# Designing a minibinder against TtuA

The surface covered by this binder was a largely helical face of TtuA, an HTH-type transcriptional regulator from the Agrobacterium tumefaciens complex. It offered patches of nonpolar side chains bordered by acidic and basic ones. Every structure and outcome here came from computation, and none was measured.

Target sequence: MEMDAFTLDQFRIFIAVVEAGSFSAAARRLNRAKSAVTYAVQKLEDQVGTNLFDRSAYRPTLSEAGHILLPKAQRVLDDVARSAKLLGIEPGSFAILRPLDGHAP

Starting binder, 63 residues: MKLSKREKLEIKINKVLNKALKKAMKKQYKILVKQNGLKPEEVKDLTYQEFLDFVEKYLKEKQ

Predicted starting complex, target first:
Amino acid sequence: MEMDAFTLDQFRIFIAVVEAGSFSAAARRLNRAKSAVTYAVQKLEDQVGTNLFDRSAYRPTLSEAGHILLPKAQRVLDDVARSAKLLGIEPGSFAILRPLDGHAP
Amino acid sequence: MKLSKREKLEIKINKVLNKALKKAMKKQYKILVKQNGLKPEEVKDLTYQEFLDFVEKYLKEKQ
């Protein structure tokens, strides 16, 4: 089992929490236990060295670090998906559904 | 040298992102090398954008 592939999964989970508006909603969308979602975000926060979410309110909101990370994490995932497409592998499992011509749907 | 807290935070975030990109690049690199006979040293120290540019250039020239 490769712990390094888990880092890109952490980015996907982080973005899912932002998009869904809560850890519980993200967990449902990802079909994952809420504890797995919170753990993945916590591991990412440990790597950054600060919280990405402010959890003091009813819904989590992005911290300053969260606001900085979000567009950068999206770009990283997009770049990885593009190179995986060029290599004929999906981004999540390293296989690409599209040919080399590069136009996304 | 005095970096602000925000500048230190951005540096840490960029390091996390670059580390993740390098790991993804290593996996994709193994596939590229295995299927196309590339030399391991050609991608060792590239940024991810440089790696992406290399892959695009290499695959188009090989056609």

The binder began with its first helix running from the target's E64 and I68, past F11 and V76, to L87. Its second helix lay against the target's D79, R82, S83 and L86. A script chose the mutations, all of them in the binder, and each variant was compared with the incumbent, the best design up to that point.

## Y48->R

Y48, in helix 2, rested against the target's D79 and V80 and made hydrogen bonds to the D79 backbone and S83. With arginine there, the variant scored about level with the incumbent and was not kept. R48 traded those bonds for a salt bridge to D79 but approached the target's positive R75, so gains and costs may have cancelled.

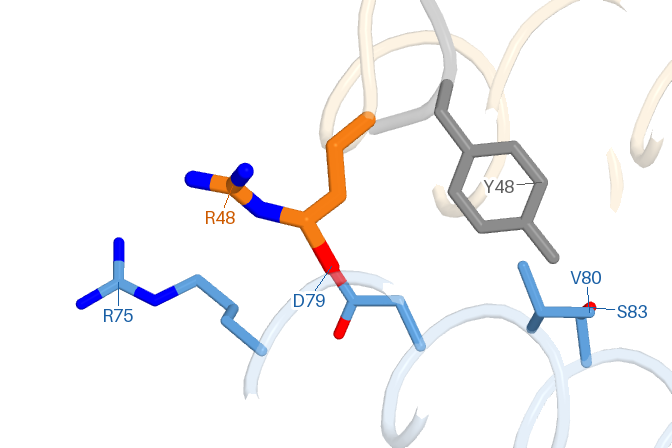
Y48->R near the target's R75, D79, V80 and S83, with the old side chain gray, the new one orange and target residues blue. Each close-up shows one of several predicted models, with close polar atoms joined by dashes; the description keeps to bonds found in a majority of the models.

## Q28->M

Q28, in helix 1, hydrogen-bonded to the target's V80 backbone and S83, and touched L87. Methionine scored on a par with it, and the incumbent stood. M28 lay against the target's S83, L87 and F94, and this nonpolar contact perhaps compensated for the lost hydrogen bonds.

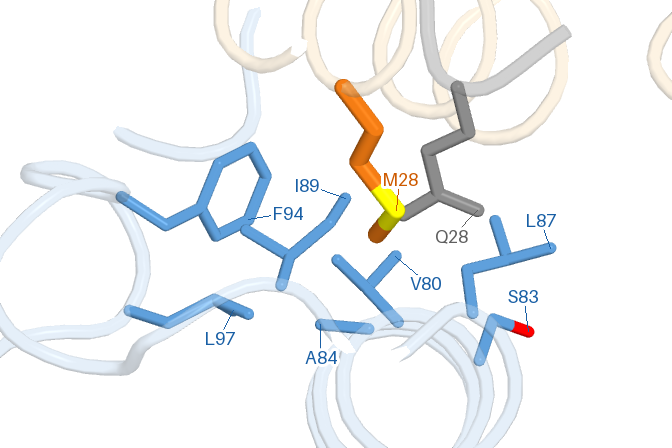
Q28->M among the target's V80, S83, L87 and F94.

## Q28->R

The same glutamine, with its bonds to the target's V80 and S83, next became arginine. This variant scored above the incumbent and replaced it.

R28 preserved both bonds and the L87 contact while adding the target's A84. Arginine carries hydrogen-bond donors on a long stem, which probably suited a site offering both oxygen atoms and nonpolar surface. Elsewhere, the binder's E10 paired with the target's K72 and its M25 met S83, while its Y48 let go of D79.

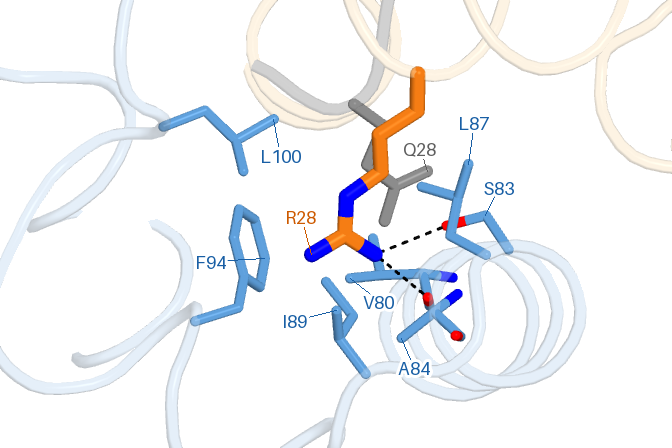
Q28->R beside the target's V80, S83, A84 and L87.

## E10->S

E10, in helix 1, touched the target's I68 and formed a salt bridge with K72. The serine variant scored below the incumbent. Short and uncharged, S10 scarcely reached either residue, so the likely cost was the loss of both charge pairing and packing.

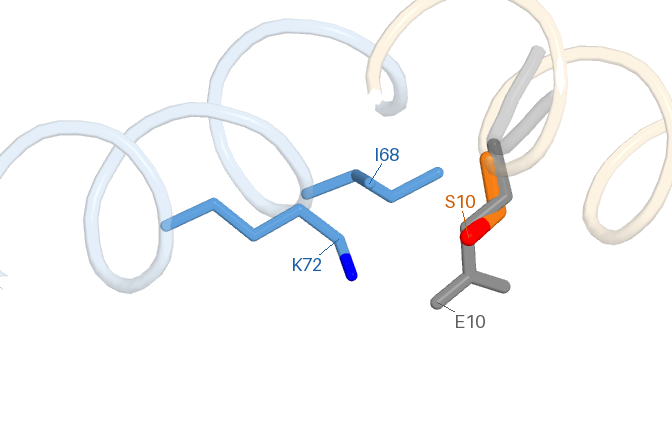
E10->S opposite the target's I68 and K72.

## K27->V

K27, in helix 1, had no lasting target contact in the incumbent. Changing it to valine gave a design that scored lower. V27 only grazed the target's D4, and the bridge from the binder's E10 to the target's K72 disappeared. Local contacts explained little, though valine's branched side chain generally suits a helix less well than lysine.

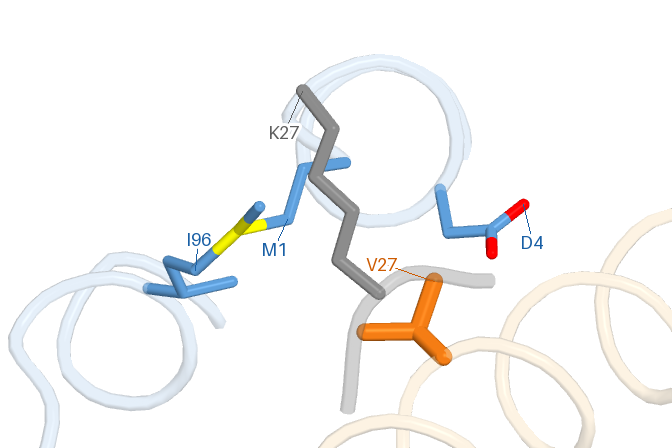
K27->V near the target's M1, D4 and I96, with the old binder overlaid on the new pose.

## E56->K

E56, in helix 2, formed a salt bridge with the target's R82 and leaned on L86. Reversing its charge with lysine scored below the incumbent. K56 hardly touched L86, the binder shifted, and its R28 lost the bond to the target's V80. A positive side chain could not pair with R82, which plausibly loosened this end of the interface.

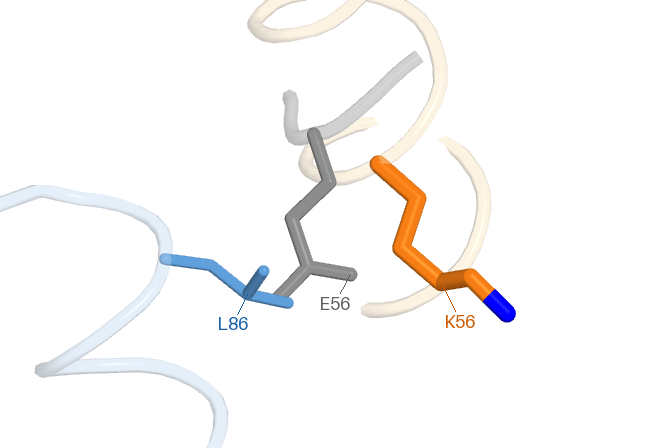
E56->K beside the target's L86, with the old binder overlaid on the new pose.

## E56->Q

Glutamine kept the size of E56, partner of the target's R82 and L86, but removed its charge. The variant scored beneath the incumbent. Q56 merely brushed L86, the pose moved, and the binder's R28 lost its bonds to the target's V80 and S83. Since a neutral replacement also fell short, the missing salt bridge seemed a better explanation than repulsion alone.

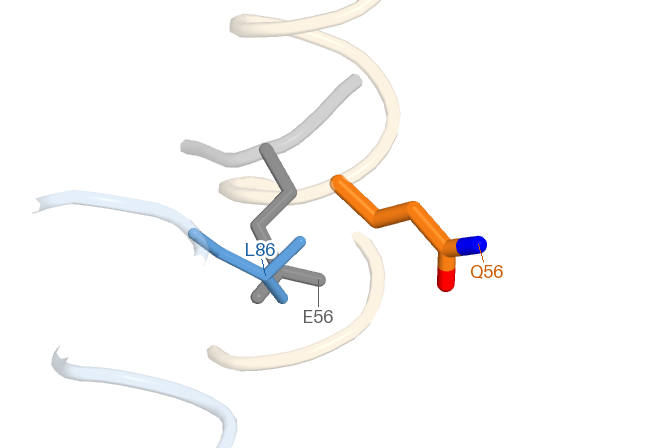
E56->Q next to the target's L86, with the old binder superimposed on the new pose.

## D53->Q

D53, a turn earlier in helix 2, also formed a salt bridge with the target's R82. With glutamine in its place, the design scored below the incumbent. Q53 made no consistent contact, and the binder's R28 again lost its bonds to the target's V80 and S83. R82 apparently favored having both acidic partners.

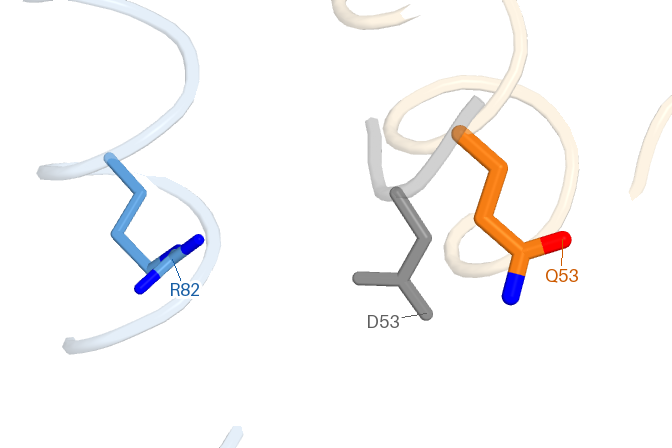
D53->Q facing the target's R82.

## L21->F

L21, midway along helix 1, sat against the target's V76. Phenylalanine, a larger nonpolar residue, scored below it. F21 contacted the target's V80 instead, and the binder's R28 lost its bond to that residue's backbone. The rigid ring may have been a poorer fit for the space that leucine occupied.

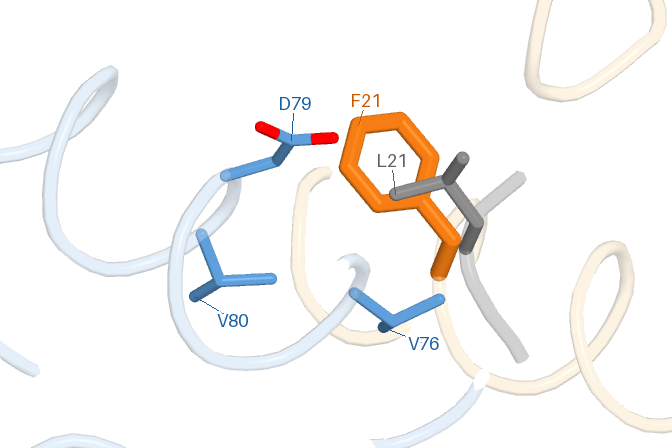
L21->F near the target's V76, D79 and V80.

## I31->H

I31, late in helix 1, made a nonpolar contact with the target's L87. The incumbent scored above the histidine variant. H31 found no stable partner, and the binder's R28 lost its hydrogen bonds to the target's V80 and S83. A polar ring was probably a poor substitute for isoleucine against a leucine.

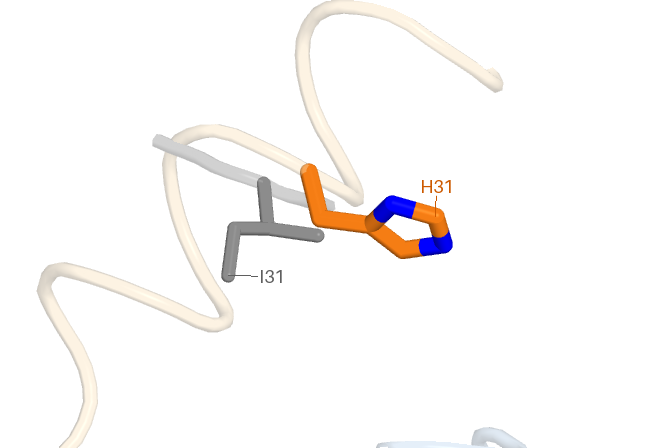
I31->H, with the old binder overlaid on the new pose and no target residue close enough to draw.

## E56->G

Glycine removed the side chain through which E56 reached the target's R82 and L86. This design scored below the incumbent. G56 had no steady contact, and the binder's I31 and L32 lost touch with the target's L87 and L86, respectively. Glycine can weaken a helix, but the feature shared by all the replacements here was the loss of the acid facing R82.

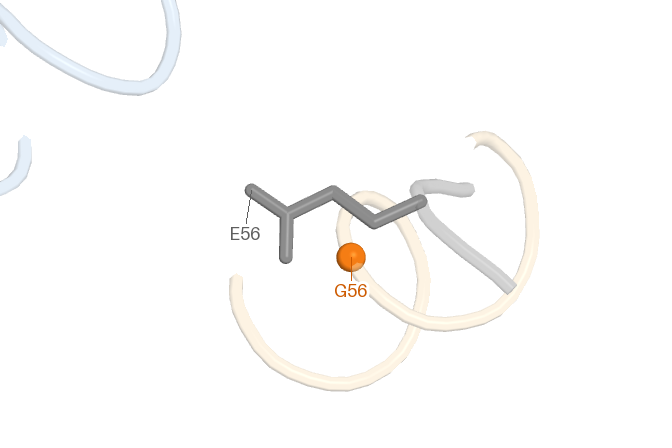
E56->G, with the old binder superimposed on the new pose and no target residue near enough to show.

## I13->R

I13, in helix 1, nestled among the target's V48, A65, I68 and L69. Arginine there scored far below the incumbent. The prediction could no longer place the binder reliably, so no new contacts could be trusted. Forcing a long, charged side chain into a nonpolar pocket was the likely problem.

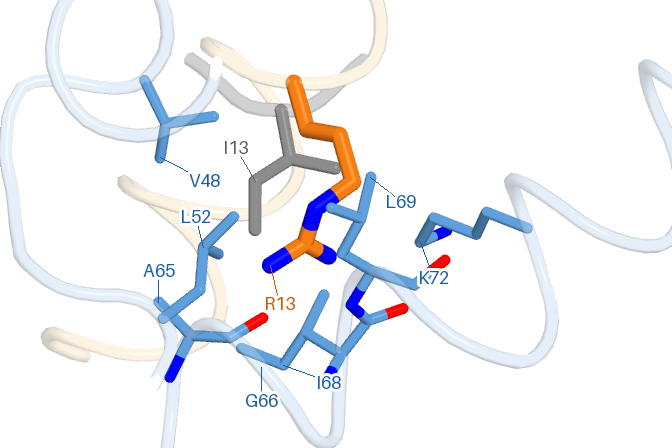
I13->R among the target's V48, A65, I68 and L69, with the variant overlaid on the earlier pose.

## Q49->R

Q49, in helix 2, only skimmed the target's R75, D79 and R82. The arginine variant scored far above the incumbent and took over, carrying R28 with it.

R49 formed salt bridges with the target's D78 and D79, hydrogen-bonded to the R75 backbone, and lay against R75 and D79. Its reach and positive charge probably turned a marginal contact into an anchor, with the acidic pair outweighing the nearby like charge of the target's R82.

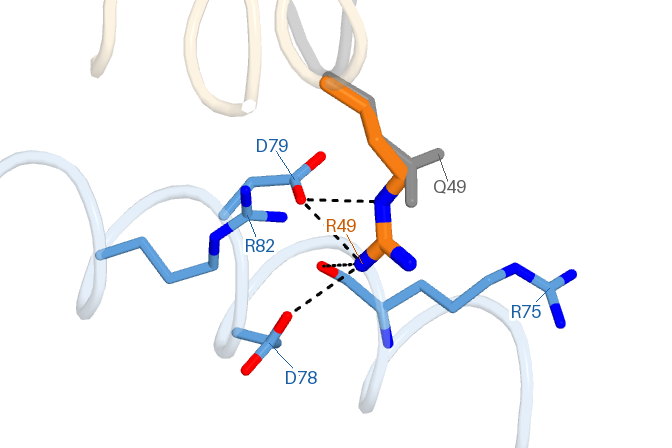
Q49->R among the target's R75, D78, D79 and R82.

## A24->L

A24, in helix 1, lightly touched the target's D4, L8, V80 and L97. Enlarging it to leucine scored far below the new incumbent. L24 pressed against V80, and its backbone hydrogen-bonded to D4. The added contacts did not explain the drop, though crowding was possible at a site that only alanine had been seen to fit.

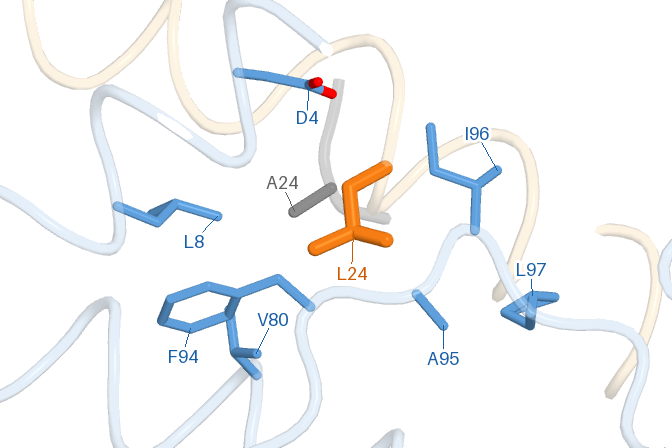
A24->L amid the target's D4, L8, V80 and L97.

## Y48->F

By this stage Y48 had no persistent contact with the target. Removing its hydroxyl to give phenylalanine scored far below the incumbent. F48 touched the target's D79 and S83, while the binder's M25 moved from S83 to V80. These changes did not account for so large a loss, especially as arginine had been tolerated here in the starting design.

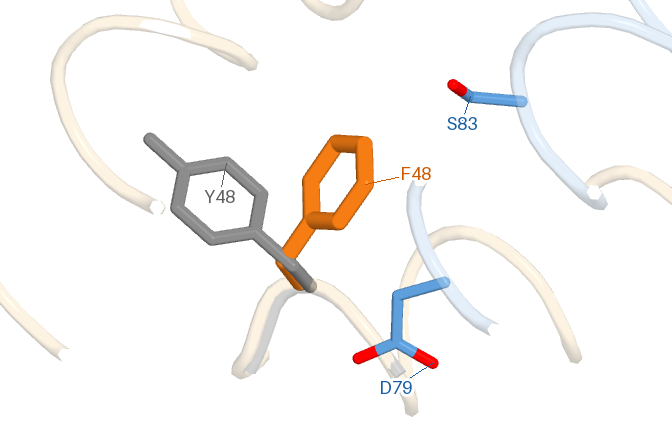
Y48->F beside the target's D79 and S83.

## R49->W

R49 bridged to the target's D78 and D79 and bonded to the R75 backbone. Tryptophan in its place scored far lower. W49 still lay against R75 and D79 and hydrogen-bonded to D79, but the salt bridges and backbone bond were gone. Together with the glutamine result, this suggested that positive charge mattered more here than bulk.

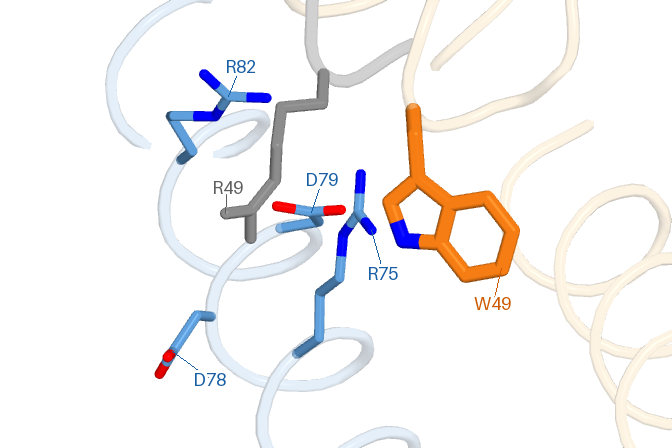
R49->W near the target's R75, D78, D79 and R82.

## K23->P

K23, within helix 1, rested on the target's D4. The proline variant scored far beneath the incumbent. P23 made no regular contact, and the binder's L17 lost the target's A73. Proline lacks the backbone NH needed for helical hydrogen bonding, so it probably disturbed the helix carrying much of the interface.

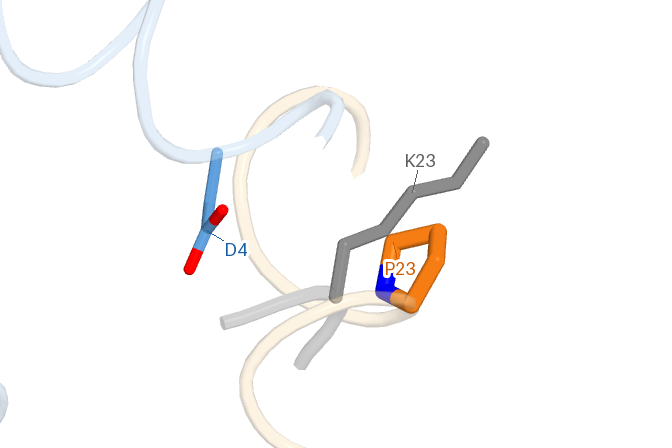
K23->P opposite the target's D4.

## L32->Y

L32, late in helix 1, touched the target's L86 and L87. With tyrosine there, the design scored far below the incumbent. Y32 retained only L87, while the binder's R28 lost its bond to the target's V80 and its R49 lost the bridge to D78. The larger ring may have fitted the leucine pair poorly and unsettled these other contacts.

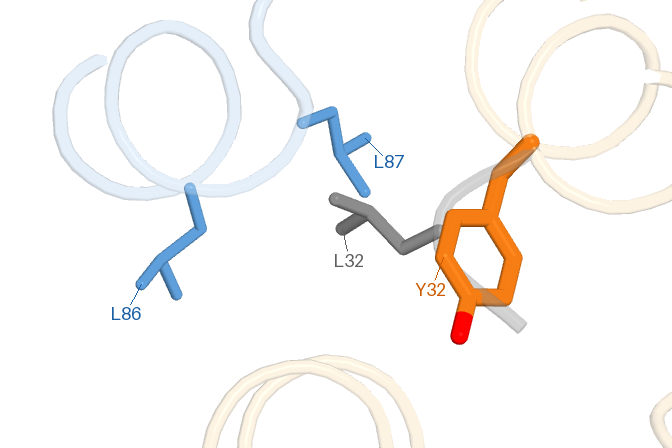
L32->Y against the target's L86 and L87.

## What the predictions favor

The best design combined Q28->R and Q49->R. It scored far above the starting binder, and its interface was predicted with confidence.

Final sequence: MKLSKREKLEIKINKVLNKALKKAMKKRYKILVKQNGLKPEEVKDLTYREFLDFVEKYLKEKQ

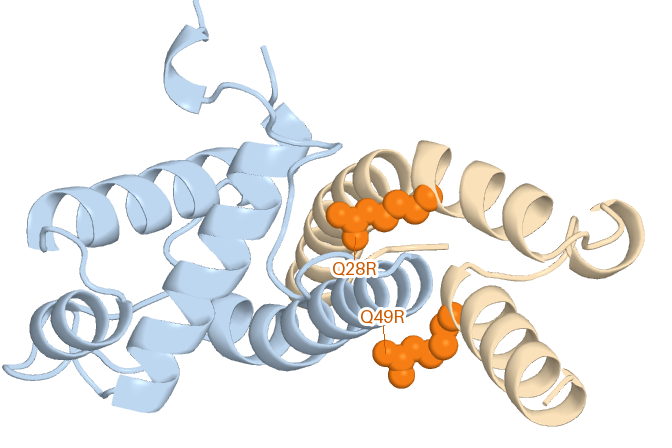
The final complex, with the target pale blue, the binder pale orange and side chains that differ from the start as orange spheres.

The predictions favored aliphatic side chains along helix 1: I13 in the pocket formed by the target's V48, A65, I68 and L69, L21 on V76, and I31 and L32 at the target's L86 and L87 patch. The binder's L9, V16, L17 and A20 extended this nonpolar stripe, although they were never varied. Position 24 fared better as alanine than as leucine.

Around that stripe, the predictions favored matched polar partners. Arginine at binder position 49 faced the target's D78 and D79, and arginine at 28 bonded to its V80 backbone and S83. The binder's acidic E10 paired with the target's K72, and its D53 and E56 with R82.

The changes to avoid, by these predictions, were a charge at 13, aromatic rings at 21, 31, 32 or 49, proline at 23, and loss of the acids at 10, 53 or 56. Valine at 27 and phenylalanine at 48 were also disfavored, so even a position without steady target contacts was not necessarily free to change.